Engineer: The site on nucleoside 2-deoxyribosyltransferase mixes nonpolar side chains and exposed helical glycines with charged lysine and arginine. How does a small binder cover a surface that is both greasy and polar?

The target sequence is MMKFFVSGKVGVEGDVRAAMKALRAAGHEITFDWTTIDHLRPYDENAAASREAAVKESRGVKDADVLIVLSHDRGVGMYVELGIAIGSGVPVRVVTNVESRTMFFHHPLVKKVDSLEEILKEFEK

The starting 63-residue minibinder is SDKEVYKFALQLFKQFAKEIKEFLLEELEEKGGESDELLKELKELKEDYKEGENVFKIIIEAA

Analyst: It uses two helices, with the first making most of the contacts. All structures and binding effects here are computed predictions, not experimental findings. Each step mutates the baseline, the best binder so far.

Engineer: Can you tell me whether Leu12→Tyr/Phe13→Met/Glu19→Phe/Glu41→Pro improves or worsens binding?

Analyst: It greatly worsens predicted binding, and no reliable complex emerges. Binder Leu12 originally lies against target Gly83 and Ile86, and binder Phe13 against target Val76, Tyr79 and Val80. Tyrosine may crowd the first patch and proline may disrupt the second helix, but their effects cannot be separated.

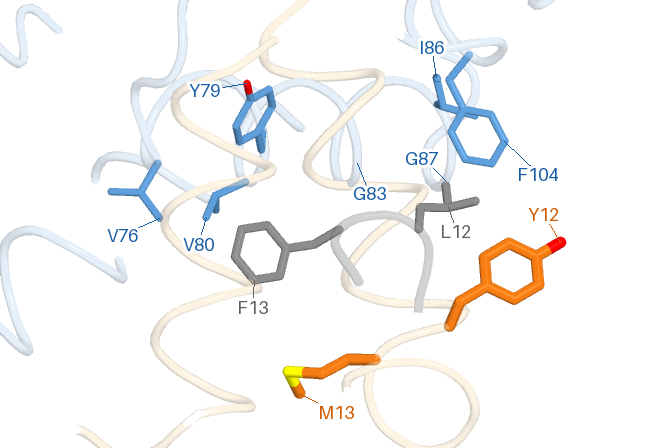
Leu12→Tyr/Phe13→Met overlaid on the baseline pose near target Tyr79 and Gly83, with old side chains gray, new ones orange and target residues blue. Throughout, dashed lines are the polar contacts of just the one model drawn; the discussion ignores those that don't recur across predictions.

Engineer: Does Gln15→Val/Glu44→Gln/Ile59→Thr/Ala62→Asp weaken binding?

Analyst: Yes, severely in the prediction, which cannot place the binder with confidence. Of these residues, only Ile59 has substantial contacts beforehand, with target Ala54 and Ser58. A smaller, polar threonine may undermine that packing.

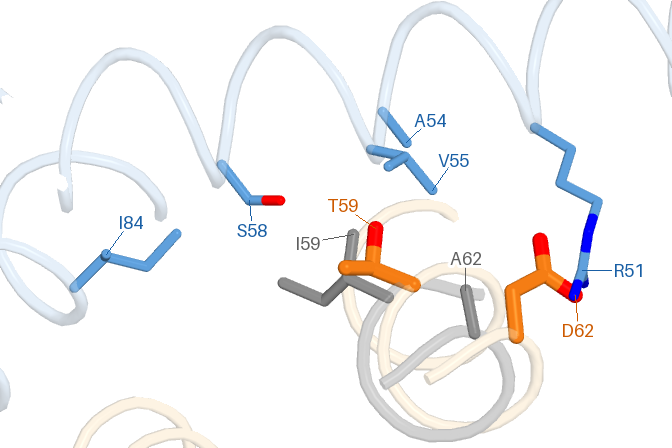
Ile59→Thr/Ala62→Asp overlaid on the baseline pose near target Ala54, Val55 and Ser58.

Engineer: Does Phe16→Ile/Glu19→Asp improve binding?

Analyst: No, it is predicted to be roughly neutral. Isoleucine keeps the ring's contacts with target Tyr79, Leu82 and Phe104 and adds Thr102. The shorter acid hydrogen-bonds to target Thr102 instead of the Met103 backbone. The baseline stays.

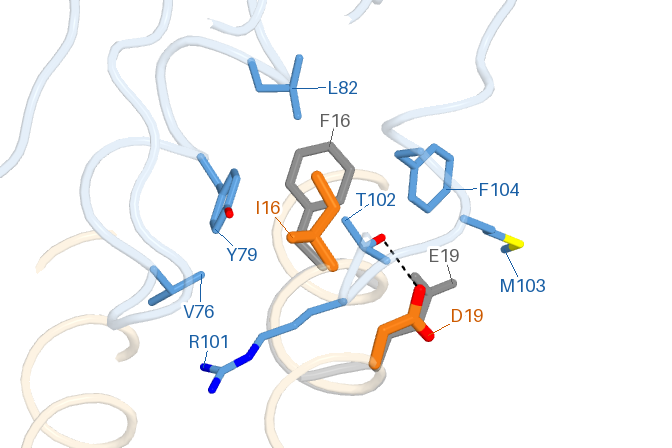
Phe16→Ile/Glu19→Asp with target Tyr79, Thr102 and Met103.

Engineer: Suppose Phe8→Met/Leu12→Trp/Phe16→Leu/Glu51→Leu goes in. What happens to binding?

Analyst: Predicted binding drops sharply, leaving no trustworthy arrangement. In the baseline, binder Phe8 covers target Gly87 and binder Leu12 covers target Gly83. Glycines let helices approach closely, so tryptophan may be too bulky, though any of these mutations could contribute.

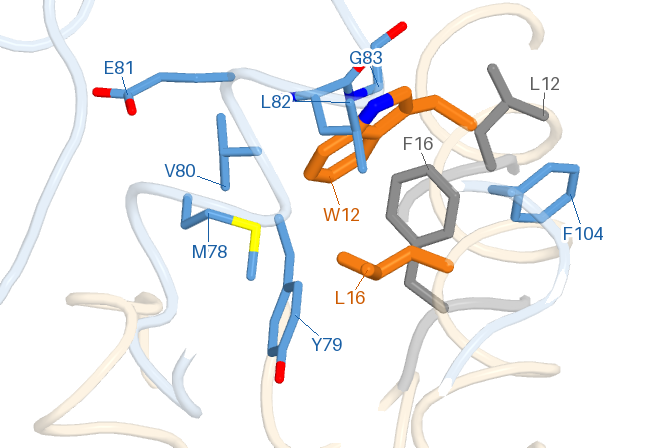
Phe16→Leu/Leu12→Trp overlaid on the baseline pose near target Tyr79, Leu82 and Gly83.

Engineer: Is the Leu12→Ile/Gln15→Met variant going to bind worse?

Analyst: No, about equally in the model. Isoleucine retains target Gly83 and Ile86, and both new side chains rest against target Phe104. The extra contact brings no clear benefit, and neither mutation is kept.

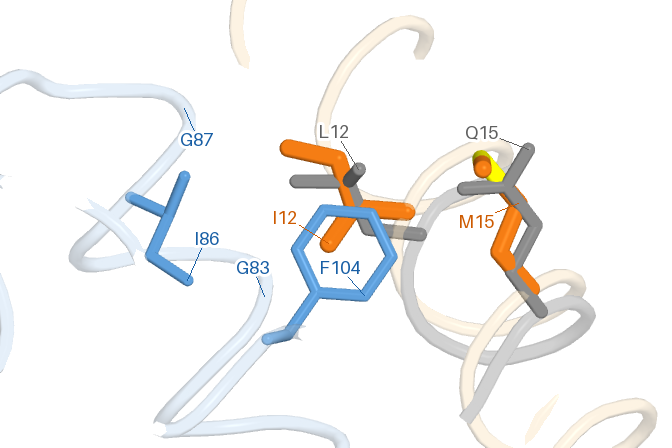
Leu12→Ile/Gln15→Met with target Gly83, Ile86 and Phe104.

Engineer: Does Phe13→Lys/Asp48→Trp improve or worsen binding?

Analyst: It makes predicted binding far worse, with the binder's placement uncertain. Both original residues touch target Val76. Lysine would bring a charge into the nonpolar patch that phenylalanine covers, a plausible cost, although the tryptophan may also interfere.

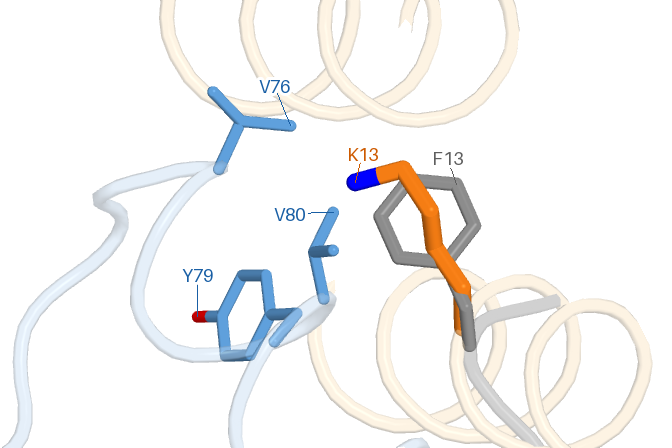
Phe13→Lys overlaid on the baseline pose near target Val76, Tyr79 and Val80.

Engineer: Does Gln15→Glu/Asp48→Gly weaken binding?

Analyst: No, computed binding looks unaffected. Binder position 15 loses a glancing contact with target Phe104, and glycine only brushes target Val76, where aspartate rests more fully. Those contacts seem dispensable. The starting design remains the baseline.

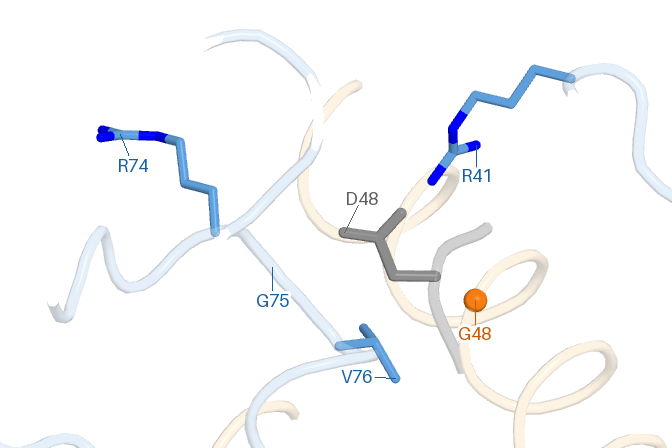
Asp48→Gly with target Arg74, Gly75 and Val76.

Engineer: Does Ala9→Ser/Leu12→Ile/Ala17→Met/Glu19→Asp improve binding?

Analyst: Yes, by a large predicted margin. Serine keeps alanine's packing against target Gly83 and Ile84 and adds a hydrogen bond to the Gly83 backbone. Methionine reaches target Tyr79 from a position with no steady contact before. Isoleucine holds leucine's contacts, while the acid shifts from target Met103 to Phe104. No single mutation can take the credit, and all four enter the baseline.

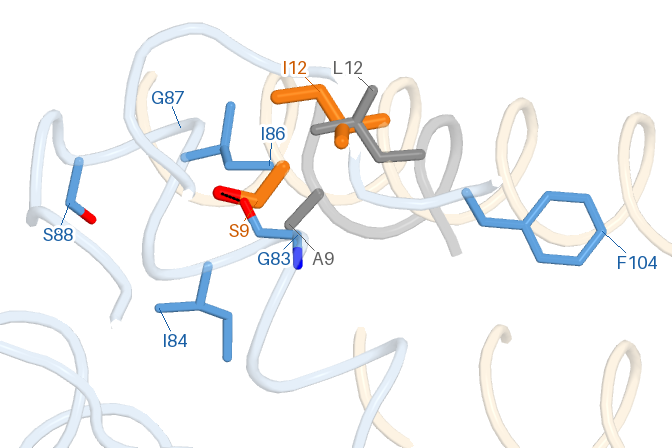
Ala9→Ser/Leu12→Ile with target Gly83, Ile84 and Ile86.

Engineer: What happens to binding with Tyr6→Phe/Phe13→Leu?

Analyst: It is predicted to fall steeply, with no dependable pose. Binder Tyr6, lying against target Ser58, Lys62 and Ile84, loses its hydroxyl, while binder position 13 loses its ring. Either loss could matter, conservative as both look.

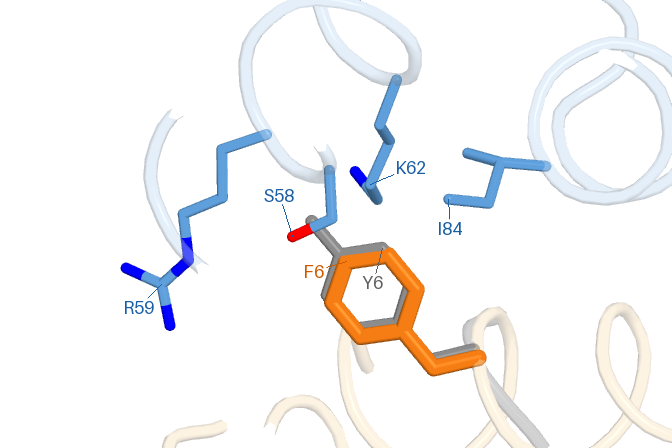
Tyr6→Phe with target Ser58, Lys62 and Ile84.

Engineer: Is the Glu41→Asp/Gly52→Ala variant going to bind worse?

Analyst: Yes, far worse by prediction. Aspartate preserves the salt bridge to target Arg101, and alanine, like glycine, only grazes target Val76 and Val80. Binder Phe13 does lose target Val76, but the contacts hardly explain so large a drop.

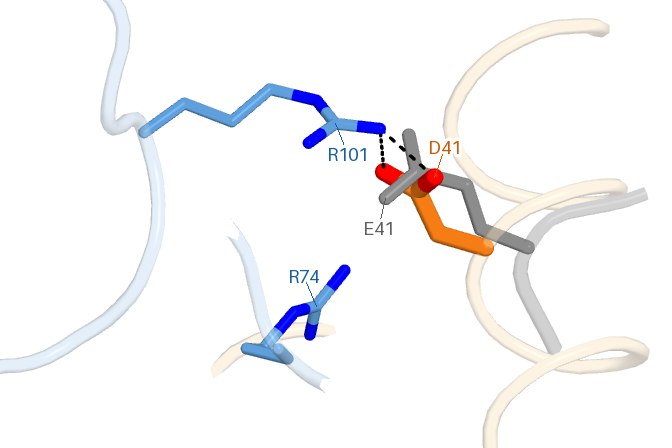
Glu41→Asp with target Arg74 and Arg101.

Engineer: Can you tell me whether Asp19→Ala/Ile58→Ala helps or hurts?

Analyst: Neither; it looks neutral in the model. Binder position 19 nearly loses target Phe104, and binder position 58 gives up target Glu45 but keeps Arg51. Neither original side chain seems essential here, and the baseline stands.

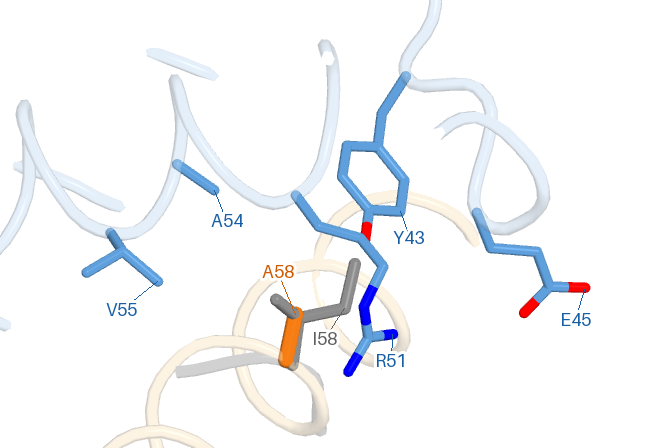
Ile58→Ala with target Glu45 and Arg51.

Engineer: Does Val5→Thr/Phe16→Ile weaken binding?

Analyst: No, it strengthens predicted binding, and both mutations join the baseline. Threonine keeps valine's contacts with target Lys62 and Ser88, polar neighbors that may suit its hydroxyl. Isoleucine retains target Tyr79 and Leu82 and trades Ile86 for Thr102 and Phe104. Binder Ile12 and Gln15 also gain target Phe104, and binder Asp19 hydrogen-bonds to target Thr102, though binder Tyr6 and Ser9 lose some packing. Phe16→Ile belongs to an earlier neutral pair, so the gain may depend on threonine or the changed surroundings.

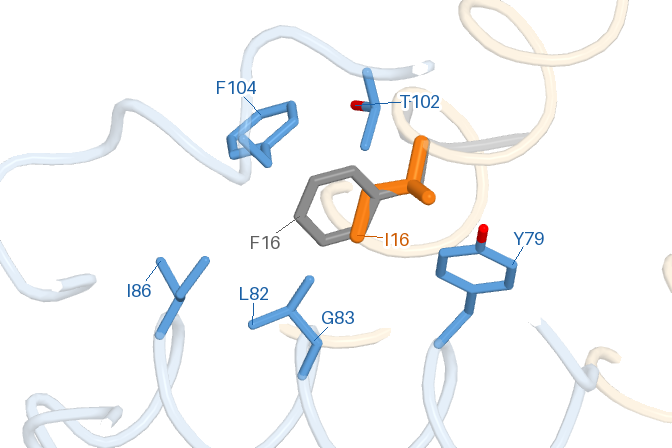
Phe16→Ile with target Tyr79, Leu82, Thr102 and Phe104.

Engineer: Does Thr5→Leu/Ile12→Phe/Glu51→Trp/Ala62→Asp improve binding?

Analyst: No, it makes modelled binding worse. Leucine only skims target Lys62 and Ser88, and phenylalanine trades target Gly83 for Gly87. Tryptophan adds target Gly77 and aspartate settles against target Val55, but a poorer fit along the first helix may outweigh those additions.

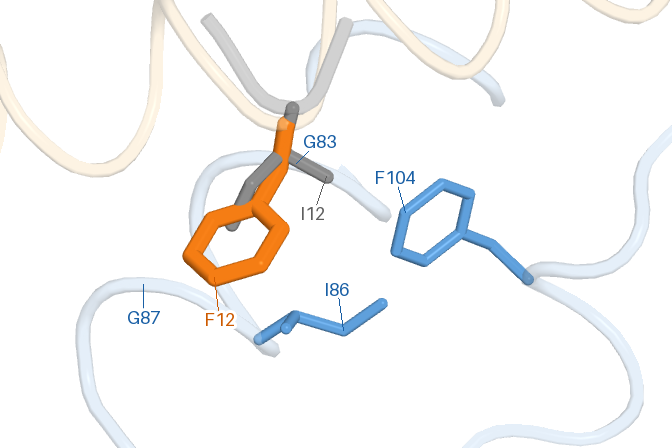
Ile12→Phe with target Gly83, Ile86, Gly87 and Phe104.

Engineer: If Asp19→Glu/Glu41→Lys is introduced, what happens to binding?

Analyst: It is expected to decrease. The longer acid keeps the hydrogen bonds to target Thr102 and the Met103 backbone. Lysine replaces a salt bridge to target Arg101 with a nearby like charge, making repulsion the likelier cause.

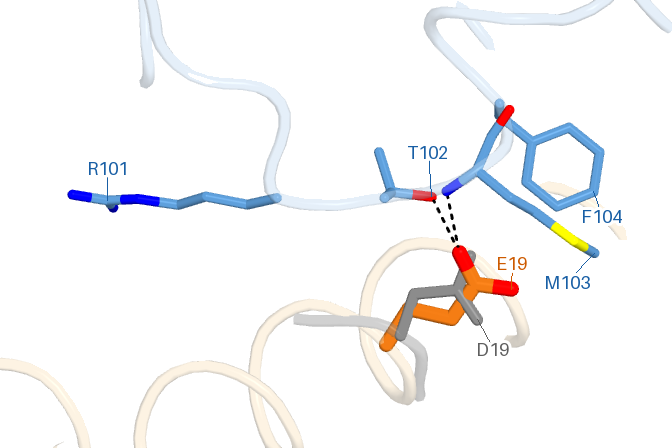
Asp19→Glu with target Arg101, Thr102 and Met103.

Engineer: Is the Asp2→Gln/Ser9→Tyr/Ile16→Leu/Ile59→Tyr variant going to bind worse?

Analyst: Yes, much worse in the prediction, and no convincing complex forms. Glutamine removes the charge that pairs with target Lys62. Tyrosines replace binder Ser9 and Ile59, which both touch target Ile84, and may wedge the helices apart. The individual effects remain unresolved.

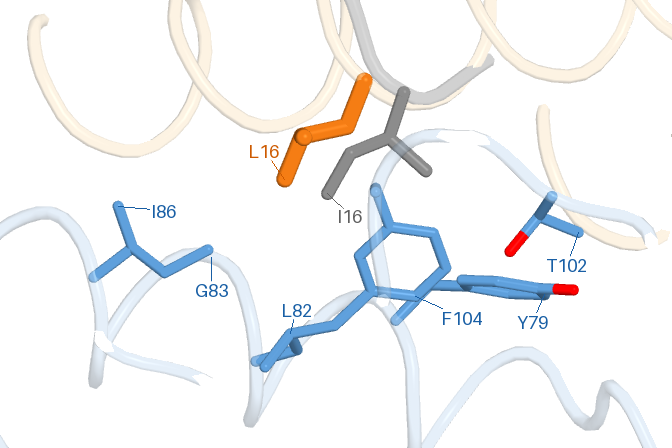
Ile16→Leu with target Tyr79, Leu82 and Phe104.

Engineer: Does Ser9→Ala/Gln15→Met/Ile20→Val/Glu34→Lys improve or worsen binding?

Analyst: Neither; predicted binding is about level, so the baseline stays. Alanine loses the hydrogen bond to target Gly83 but keeps Ile84. Methionine still meets target Phe104, valine still meets target Tyr79 and Arg101, and binder loop position 34 makes no lasting contact. The hydrogen bond seems dispensable, though a salt bridge gained between binder Glu61 and target Arg51 may compensate.

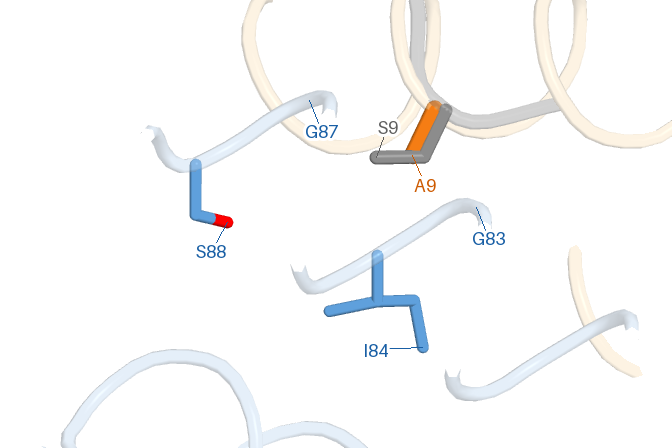
Ser9→Ala with target Gly83 and Ile84.

Engineer: Which design comes out best overall?

Analyst: The one carrying Val5→Thr/Ala9→Ser/Leu12→Ile/Phe16→Ile/Ala17→Met/Glu19→Asp. It is predicted to bind far better than the start, with a confidently modelled interface.

Its sequence is SDKETYKFSLQIFKQIMKDIKEFLLEELEEKGGESDELLKELKELKEDYKEGENVFKIIIEAA

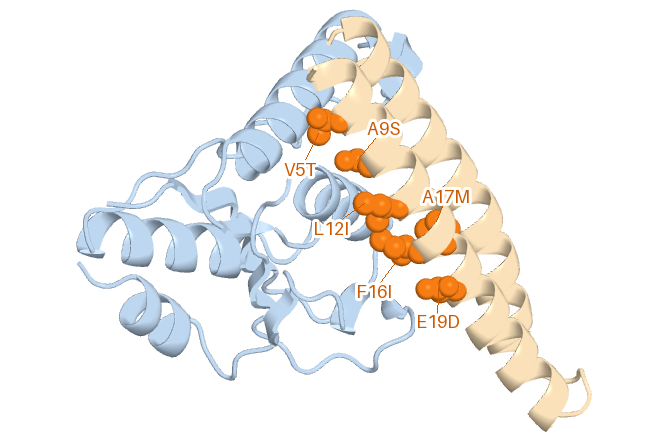
The final complex, with the target pale blue, the binder pale orange and side chains that differ from the start as orange spheres.

Engineer: What does this target want from a binder?

Analyst: The predictions favor a closely fitting first helix, though grouped mutations make each preference an inference. Binder position 9 suits a small serine or alanine beside target Gly83 and Ile84. Binder Ile12, Phe13, Ile16 and Met17 supply nonpolar cover around target Tyr79, Ile86 and Phe104, while binder Phe56 and Ile59 meet target Ile84 from the second helix.

At the edges, they favor binder Asp2, Thr5 and Tyr6 around target Lys62, and binder Glu41 opposite target Arg101. Binder positions 15, 19 and 58 look more forgiving. The changes to avoid on the binder are aromatic bulk at 9 or 12, replacement of Phe13 or Ile59, and a positive charge or proline at 41.